Student: The target is the Thiamin/hydroxymethyl pyrimidine-binding YkoF putative domain-containing protein from Clostridiaceae, possibly just one domain of it: MHPVPKAPLTSCEITYFPIDAKNYLEDIDKVLEIIKSYPVTVEIGILSTTIQGSSKEIFGLLQEIYHTMDEENCNFTISVMLSNICGCDP

The starting nanobody, numbered sequentially along its chain, is: DVQLVESGGGVVQPGGSLRLSCVASGYTDDIRRMGWYRQAPGKEREKVAHINKNGLPDYADSAKGRFTISRDESKNTVYLQMNSLRPEDTAAYYCRAAKFFGDEPYWGQGTLVTVSS

A model of the two together, with the target as the first chain:
Amino acid sequence: MHPVPKAPLTSCEITYFPIDAKNYLEDIDKVLEIIKSYPVTVEIGILSTTIQGSSKEIFGLLQEIYHTMDEENCNFTISVMLSNICGCDP
Amino acid sequence: DVQLVESGGGVVQPGGSLRLSCVASGYTDDIRRMGWYRQAPGKEREKVAHINKNGLPDYADSAKGRFTISRDESKNTVYLQMNSLRPEDTAAYYCRAAKFFGDEPYWGQGTLVTVSS
């Protein structure tokens, strides 16, 4: 039996869609830097990025992405799926 | 509530350095991002540098290479080291803090930086 975290893990699937961006890759790279700065597990996929961590970190991360890109006057849409279902105690 | 107190402003010659400090007090546990904006007379307030709770800095183009932001978690303090100062850096410098789950950021009162020969 491995150690069990005190708080349940939250799963998040996120896709960031820059809208009318001058350089779409630059915007996406900035969002990825923010994600990587958080203490969460990250898997970058073809269609979306999957993130696992505490709910506090994930909601804080989502807020930081939104406000940072909004303050840069970027237009965007973010698709988010959140789940409290975790296989960490099968 | 969060209170922000800036210090370290002053008058320096071009090429000089200043170190600004911002101390946060009150309910600081939820601060996700702190940093600095500045406003020169007749200009809009503009971003200078911010640092998130995990130490990731974000610099405006005008600050890159000359300014360094850092954070001391044990003292709820953010520093802005400003080197190679130019007359165009003359402005009021404002500390800004943003929390998780809040509508409005917190602002300090500002500290004046004047760069003149």

Tutor: However believable they seem, the structures and binding effects that follow are all computed, not measured.

Student: What does the replacement N54V do in the nanobody's CDR2?

Tutor: It is predicted to diminish binding sharply. N54 lies against the target's S37 and hydrogen bonds to its backbone. Valine's side chain cannot make that bond, which may be why no reliable bound structure emerges.

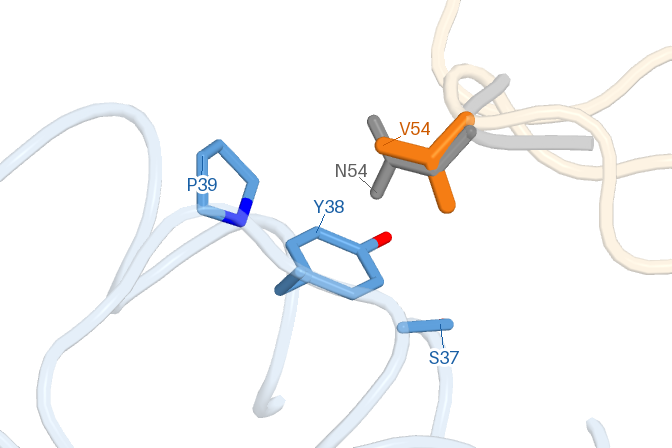
N54V near target S37, Y38 and P39, with the old side chain gray, the new one orange and the target's residues blue. These views use one predicted model apiece and draw its polar contacts as dashes; some don't hold up in repeat predictions, and the text doesn't count them.

Student: What about L56N in CDR2 with F101I in CDR3?

Tutor: That mutant is a poorer predicted binder, and its placement is uncertain. L56 normally rests on the target's E33, I34 and S37, while F101 meets target F59 and bonds through its backbone to Q63. Trading away a greasy side chain or an aromatic ring could each be costly.

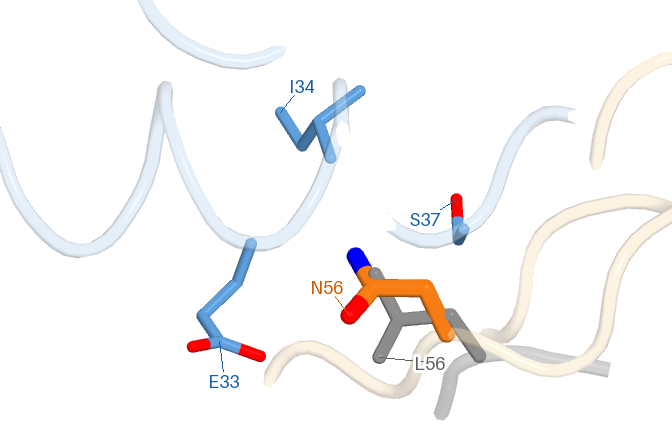
L56N near target E33, I34 and S37.

Student: How do N54L and D58E fare together in CDR2?

Tutor: The modelled interaction gets much weaker, with no dependable pose. Leucine cannot supply N54's hydrogen bond. Glutamate keeps the charge that D58 uses in a salt bridge to the target's K30, but reaches farther. Their separate effects are unknown here.

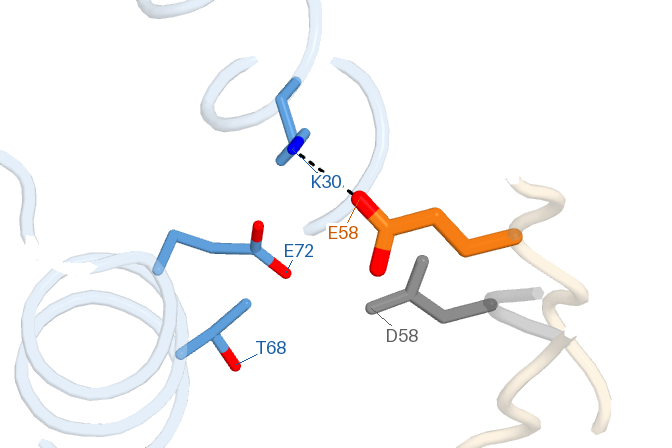
D58E near target K30, T68 and E72.

Student: And K99T with F100L, both in CDR3?

Tutor: Predicted binding is about the same. T99 keeps the bond to the target's Q63, as a backbone contact allows. F100 sits on target G60, whereas leucine only grazes that area, apparently at little cost. The starting design remains the current lead.

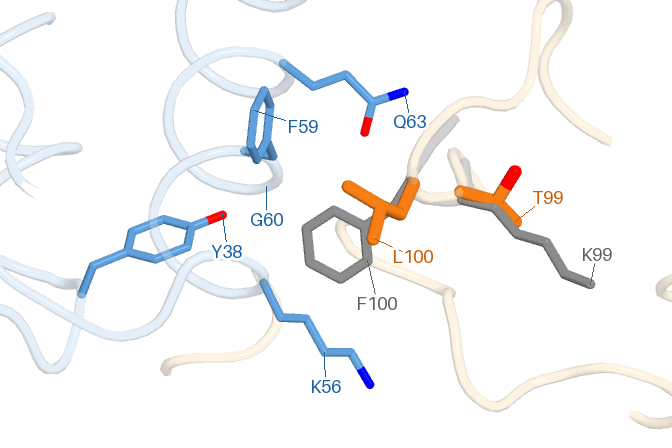
F100L and K99T near target Y38, K56, F59, G60 and Q63.

Student: Suppose position 100 turns polar, with F100N?

Tutor: Again the modelled interaction hardly changes. Asparagine gives up the contact with target G60 and just brushes Q63, so the phenylalanine seems to contribute little.

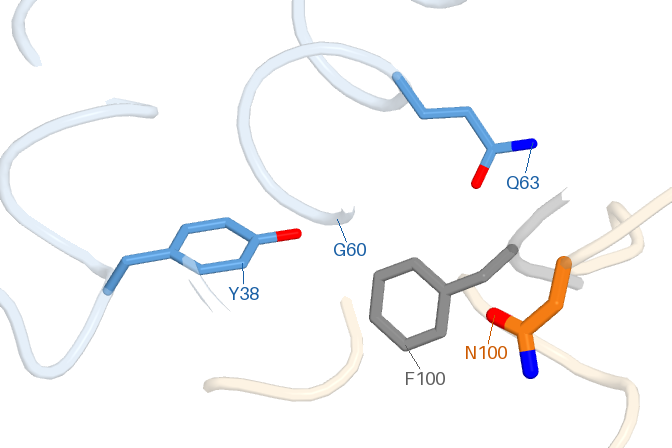
F100N near target Y38, G60 and Q63.

Student: What happens when N54L is paired with F101H?

Tutor: This mutant is far less likely to bind, by the model, and has no trustworthy pose to inspect. It removes the side chain that bonds to target S37 and swaps the ring that meets F59 for a smaller, more polar one. Either could contribute.

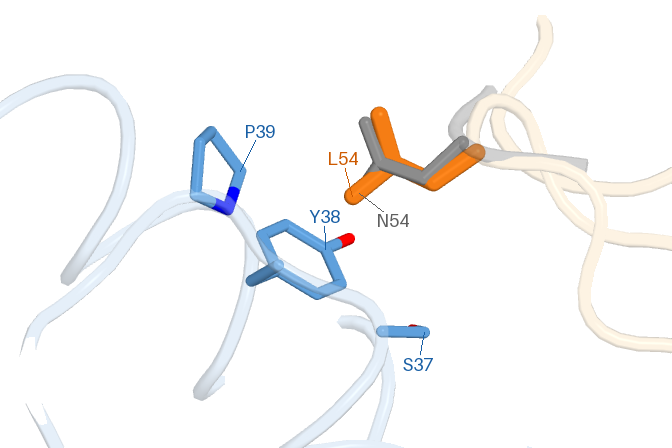
N54L near target S37, Y38 and P39.

Student: What does R32Q do in CDR1?

Tutor: It is predicted to boost binding. Arginine leans on the target's H67, but glutamine settles against E64 and hydrogen bonds to Y38 and the backbone of G60. A shorter, neutral side chain seems to fit this spot better. This mutant becomes the current lead.

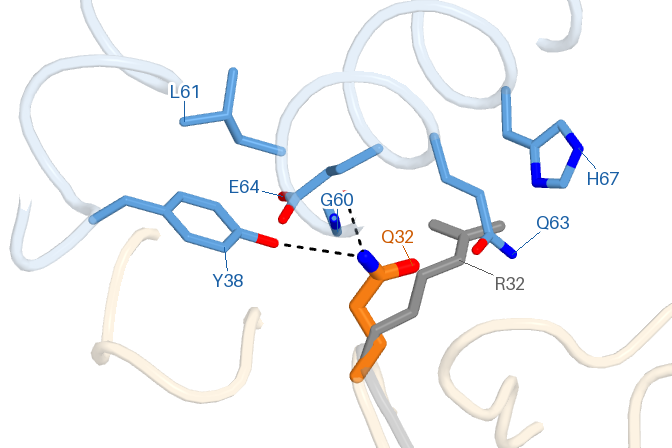
R32Q near target Y38, G60, Q63, E64 and H67.

Student: On that background, how about A98R and F100Y in CDR3?

Tutor: The pair leaves predicted binding essentially level. A98 has no lasting contact, while arginine reaches the target's H67 and forms a salt bridge with E71. Tyrosine sits on G60 as phenylalanine does. Neither replacement is kept.

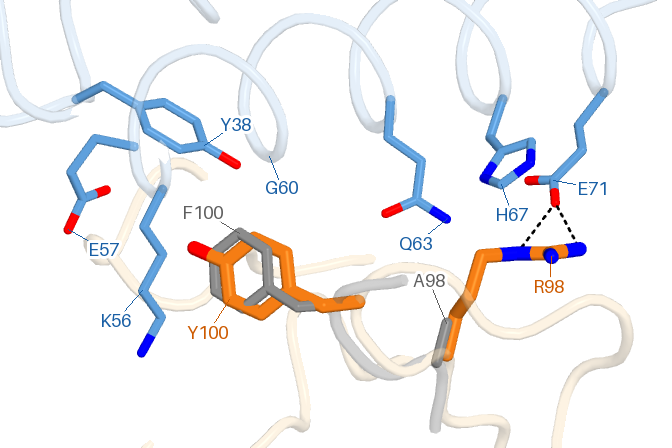
F100Y and A98R near target Y38, G60, Q63, H67 and E71.

Student: And A98R alone?

Tutor: It is neither a better nor a poorer predicted binder than the current lead. The same contacts with target H67 and E71 appear, and they don't explain the flat result. An added salt bridge need not pay off, since charged groups must shed water to pair.

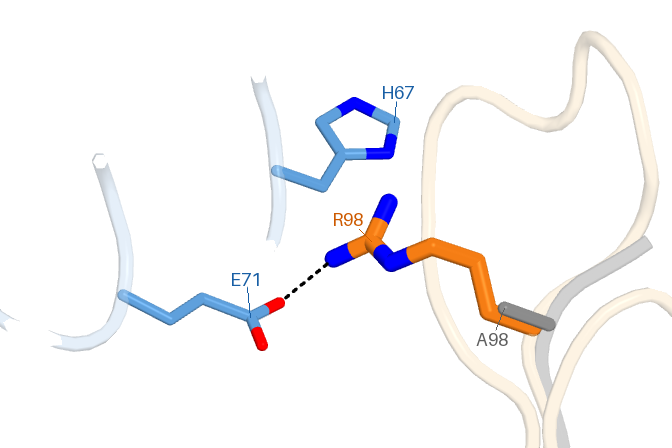
A98R near target H67 and E71.

Student: What if Q32Y accompanies F100Y?

Tutor: The modelled interaction gets stronger, and both enter the current lead. Y32 stays against the target's E64 but loses glutamine's two hydrogen bonds. Y100 still covers G60 and now bonds to target Y38 itself. The tyrosines may complement each other, though neither can take sole credit.

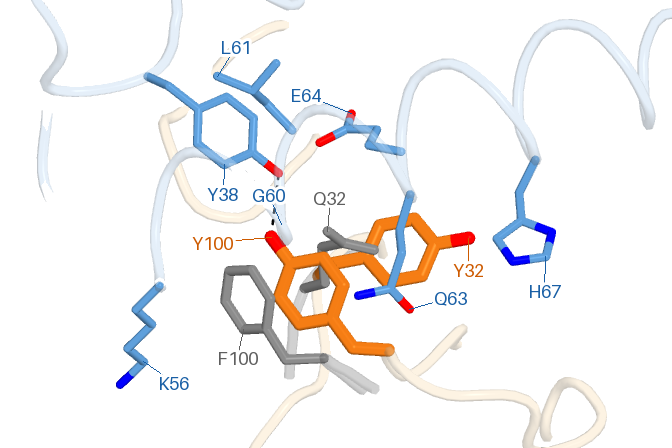
F100Y and Q32Y near target Y38, G60, Q63, E64 and H67.

Student: How does F101W turn out?

Tutor: It gives a better predicted binder and joins the current lead. In the preceding design, F101's only steady contact is its backbone bond to the target's Q63. Tryptophan keeps that and also lies against F59 and Q63, probably because its larger ring spans more surface.

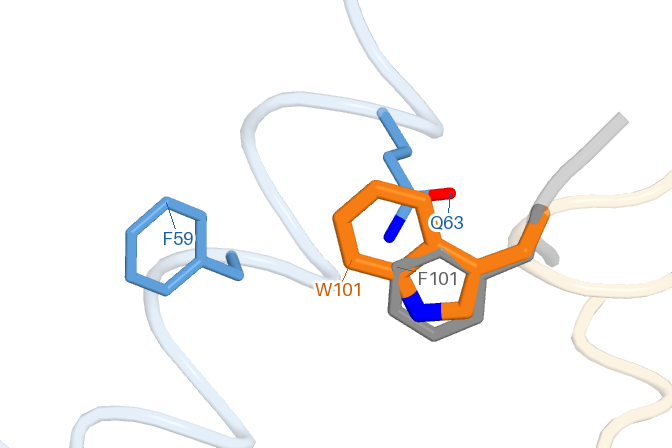
F101W near target F59 and Q63.

Student: Back in CDR2, what is the effect of L56V?

Tutor: Binding is predicted to diminish greatly. Valine still touches the target's E33 and S37 but no longer reaches I34. Both side chains are hydrophobic, so leucine's extra length appears to be what counts.

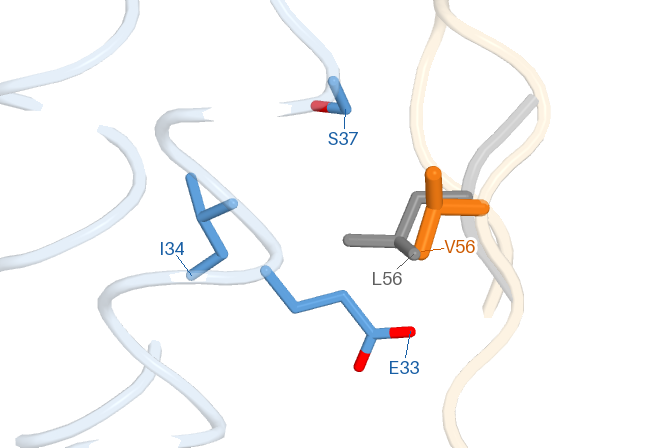
L56V near target E33, I34 and S37.

Student: And L56D at the same position?

Tutor: The mutant is much less likely to bind, by the model, and no convincing complex forms. In leucine's place, aspartate would put a negative charge beside the target's acidic E33 and nonpolar I34, a likely mismatch with both.

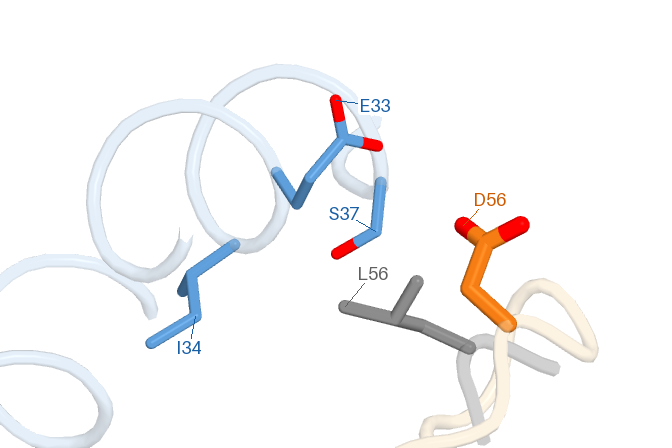
L56D near target E33, I34 and S37.

Student: What does N54L do by itself in the current lead?

Tutor: It makes a far poorer predicted binder. Leucine touches the target's S37, Y38 and P39, but the hydrogen bond to S37's backbone is gone, and the nanobody's K53 comes away from Y38. Wider contact apparently cannot make up for that. This replacement might also account for much of the loss in the earlier pairs containing it.

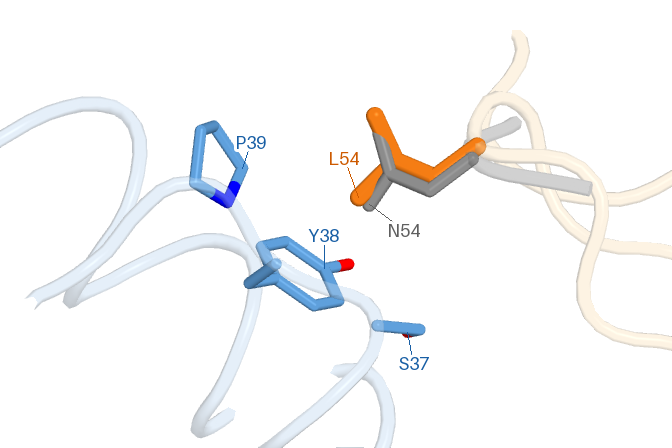
N54L near target S37, Y38 and P39.

Student: How about Y32R together with N54Y?

Tutor: The modelled interaction gets weaker. R32 meets the target's Q63 instead of E64. Y54 lies along S37, Y38 and P39 and bonds to E57, but loses the bond to S37. The nanobody's K53 loses both Y38 and its salt bridge to E57, and Y100 loses its bond to Y38. New contacts elsewhere, including a salt bridge from nanobody D30 to target K56, seem not to compensate. The loss can't be pinned on either replacement.

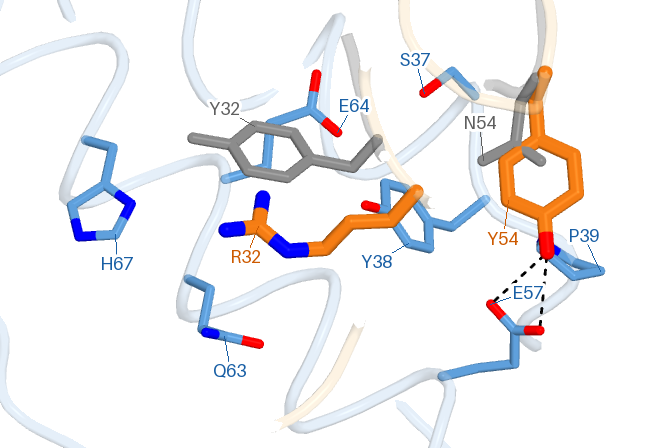
N54Y and Y32R near target S37, Y38, P39, E57, Q63 and E64.

Student: What comes of Y100Q?

Tutor: It is predicted to diminish binding. Y100 bonds to the target's Y38 and covers G60 and Q63, while glutamine merely skims the surface. The nanobody's W101 also stops lying against Q63, though K99 regains its backbone bond there. Since phenylalanine was dispensable earlier, tyrosine's value may lie in a ring that also carries a hydrogen-bonding group.

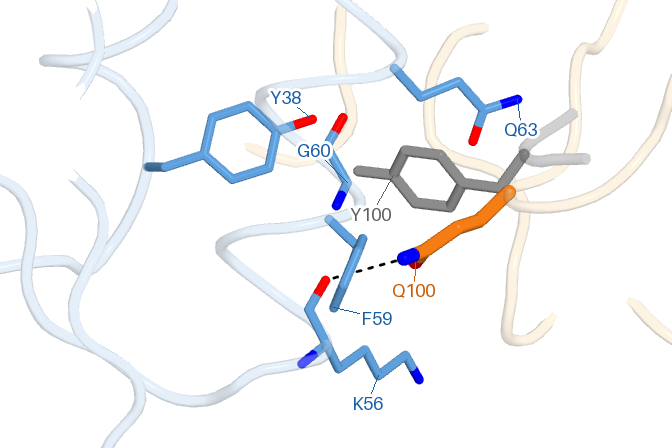
Y100Q near target Y38, K56, F59, G60 and Q63.

Student: What about A98R with G102E, also in CDR3?

Tutor: This mutant is more likely to bind, by the model, and becomes the current lead. Neither original residue touches the target steadily. R98 now rests against the target's H67 and E71, hydrogen bonding to the first and forming a salt bridge with the second, while E102 only brushes H67. A98R alone was neutral in an earlier design, so the gain could come from E102 shaping the loop, from the changed background, or from both.

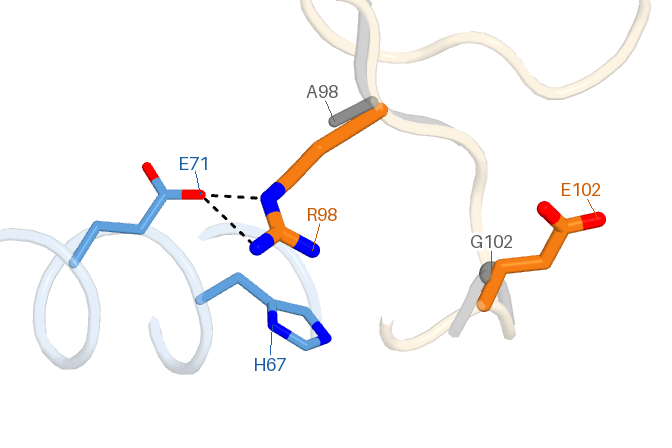
A98R and G102E near target H67 and E71.

Student: And D58P in CDR2?

Tutor: The modelled interaction becomes far weaker. Proline removes the salt bridge to the target's K30 and makes no steady contact of its own. Two like-charge pairings also vanish, D58 with target E72 and framework K47 with target K30, but that evidently doesn't offset the loss. Proline may distort the backbone too.

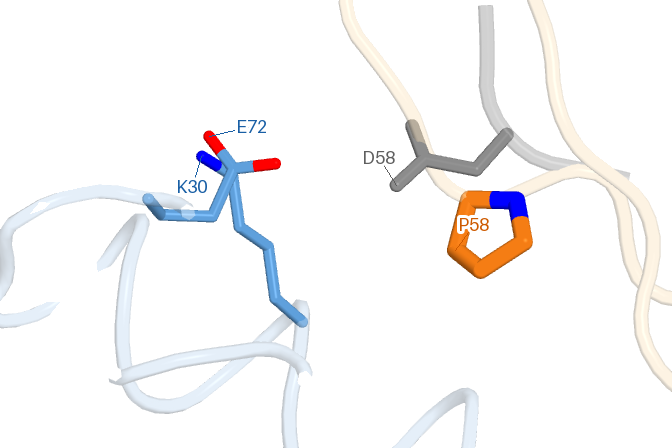
D58P near target K30 and E72.

Student: Which design comes out best overall?

Tutor: The one carrying R32Y, A98R, F100Y, F101W and G102E. It is a far better predicted binder than the start, with a confidently modelled interface. Its sequence is: DVQLVESGGGVVQPGGSLRLSCVASGYTDDIYRMGWYRQAPGKEREKVAHINKNGLPDYADSAKGRFTISRDESKNTVYLQMNSLRPEDTAAYYCRARKYWEDEPYWGQGTLVTVSS

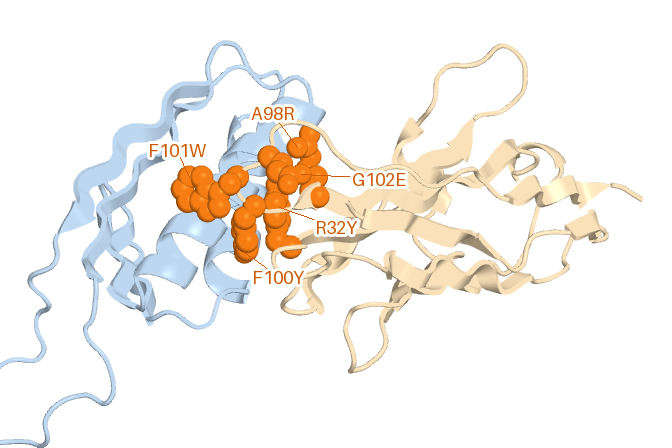
The final complex, with the target pale blue, the nanobody pale orange and the side chains that differ from the start as orange spheres.

Student: So what does this target want from a binder?

Tutor: The predictions favor keeping CDR2 as it starts: N54 to bond with the target's S37 backbone, L56 to reach I34, and D58 to pair with K30. The nanobody's N52 and K53 also hold target S37, E64, Y38 and E57, though neither is tested.

Along the target's helix from F59 to E72, they favor a neutral residue at nanobody position 32 against E64, tyrosine at 100 to cover G60 and bond to Y38, and tryptophan at 101 against F59 and Q63. Positive side chains at nanobody positions 33, 47, 96 and 98 meet the acidic E71 and E72, although R98 comes with a gain only in the mutant that also has E102.

They argue against hydrophobic replacements for N54, a shorter or acidic residue at 56, proline at 58, arginine at 32, and glutamine in place of Y100.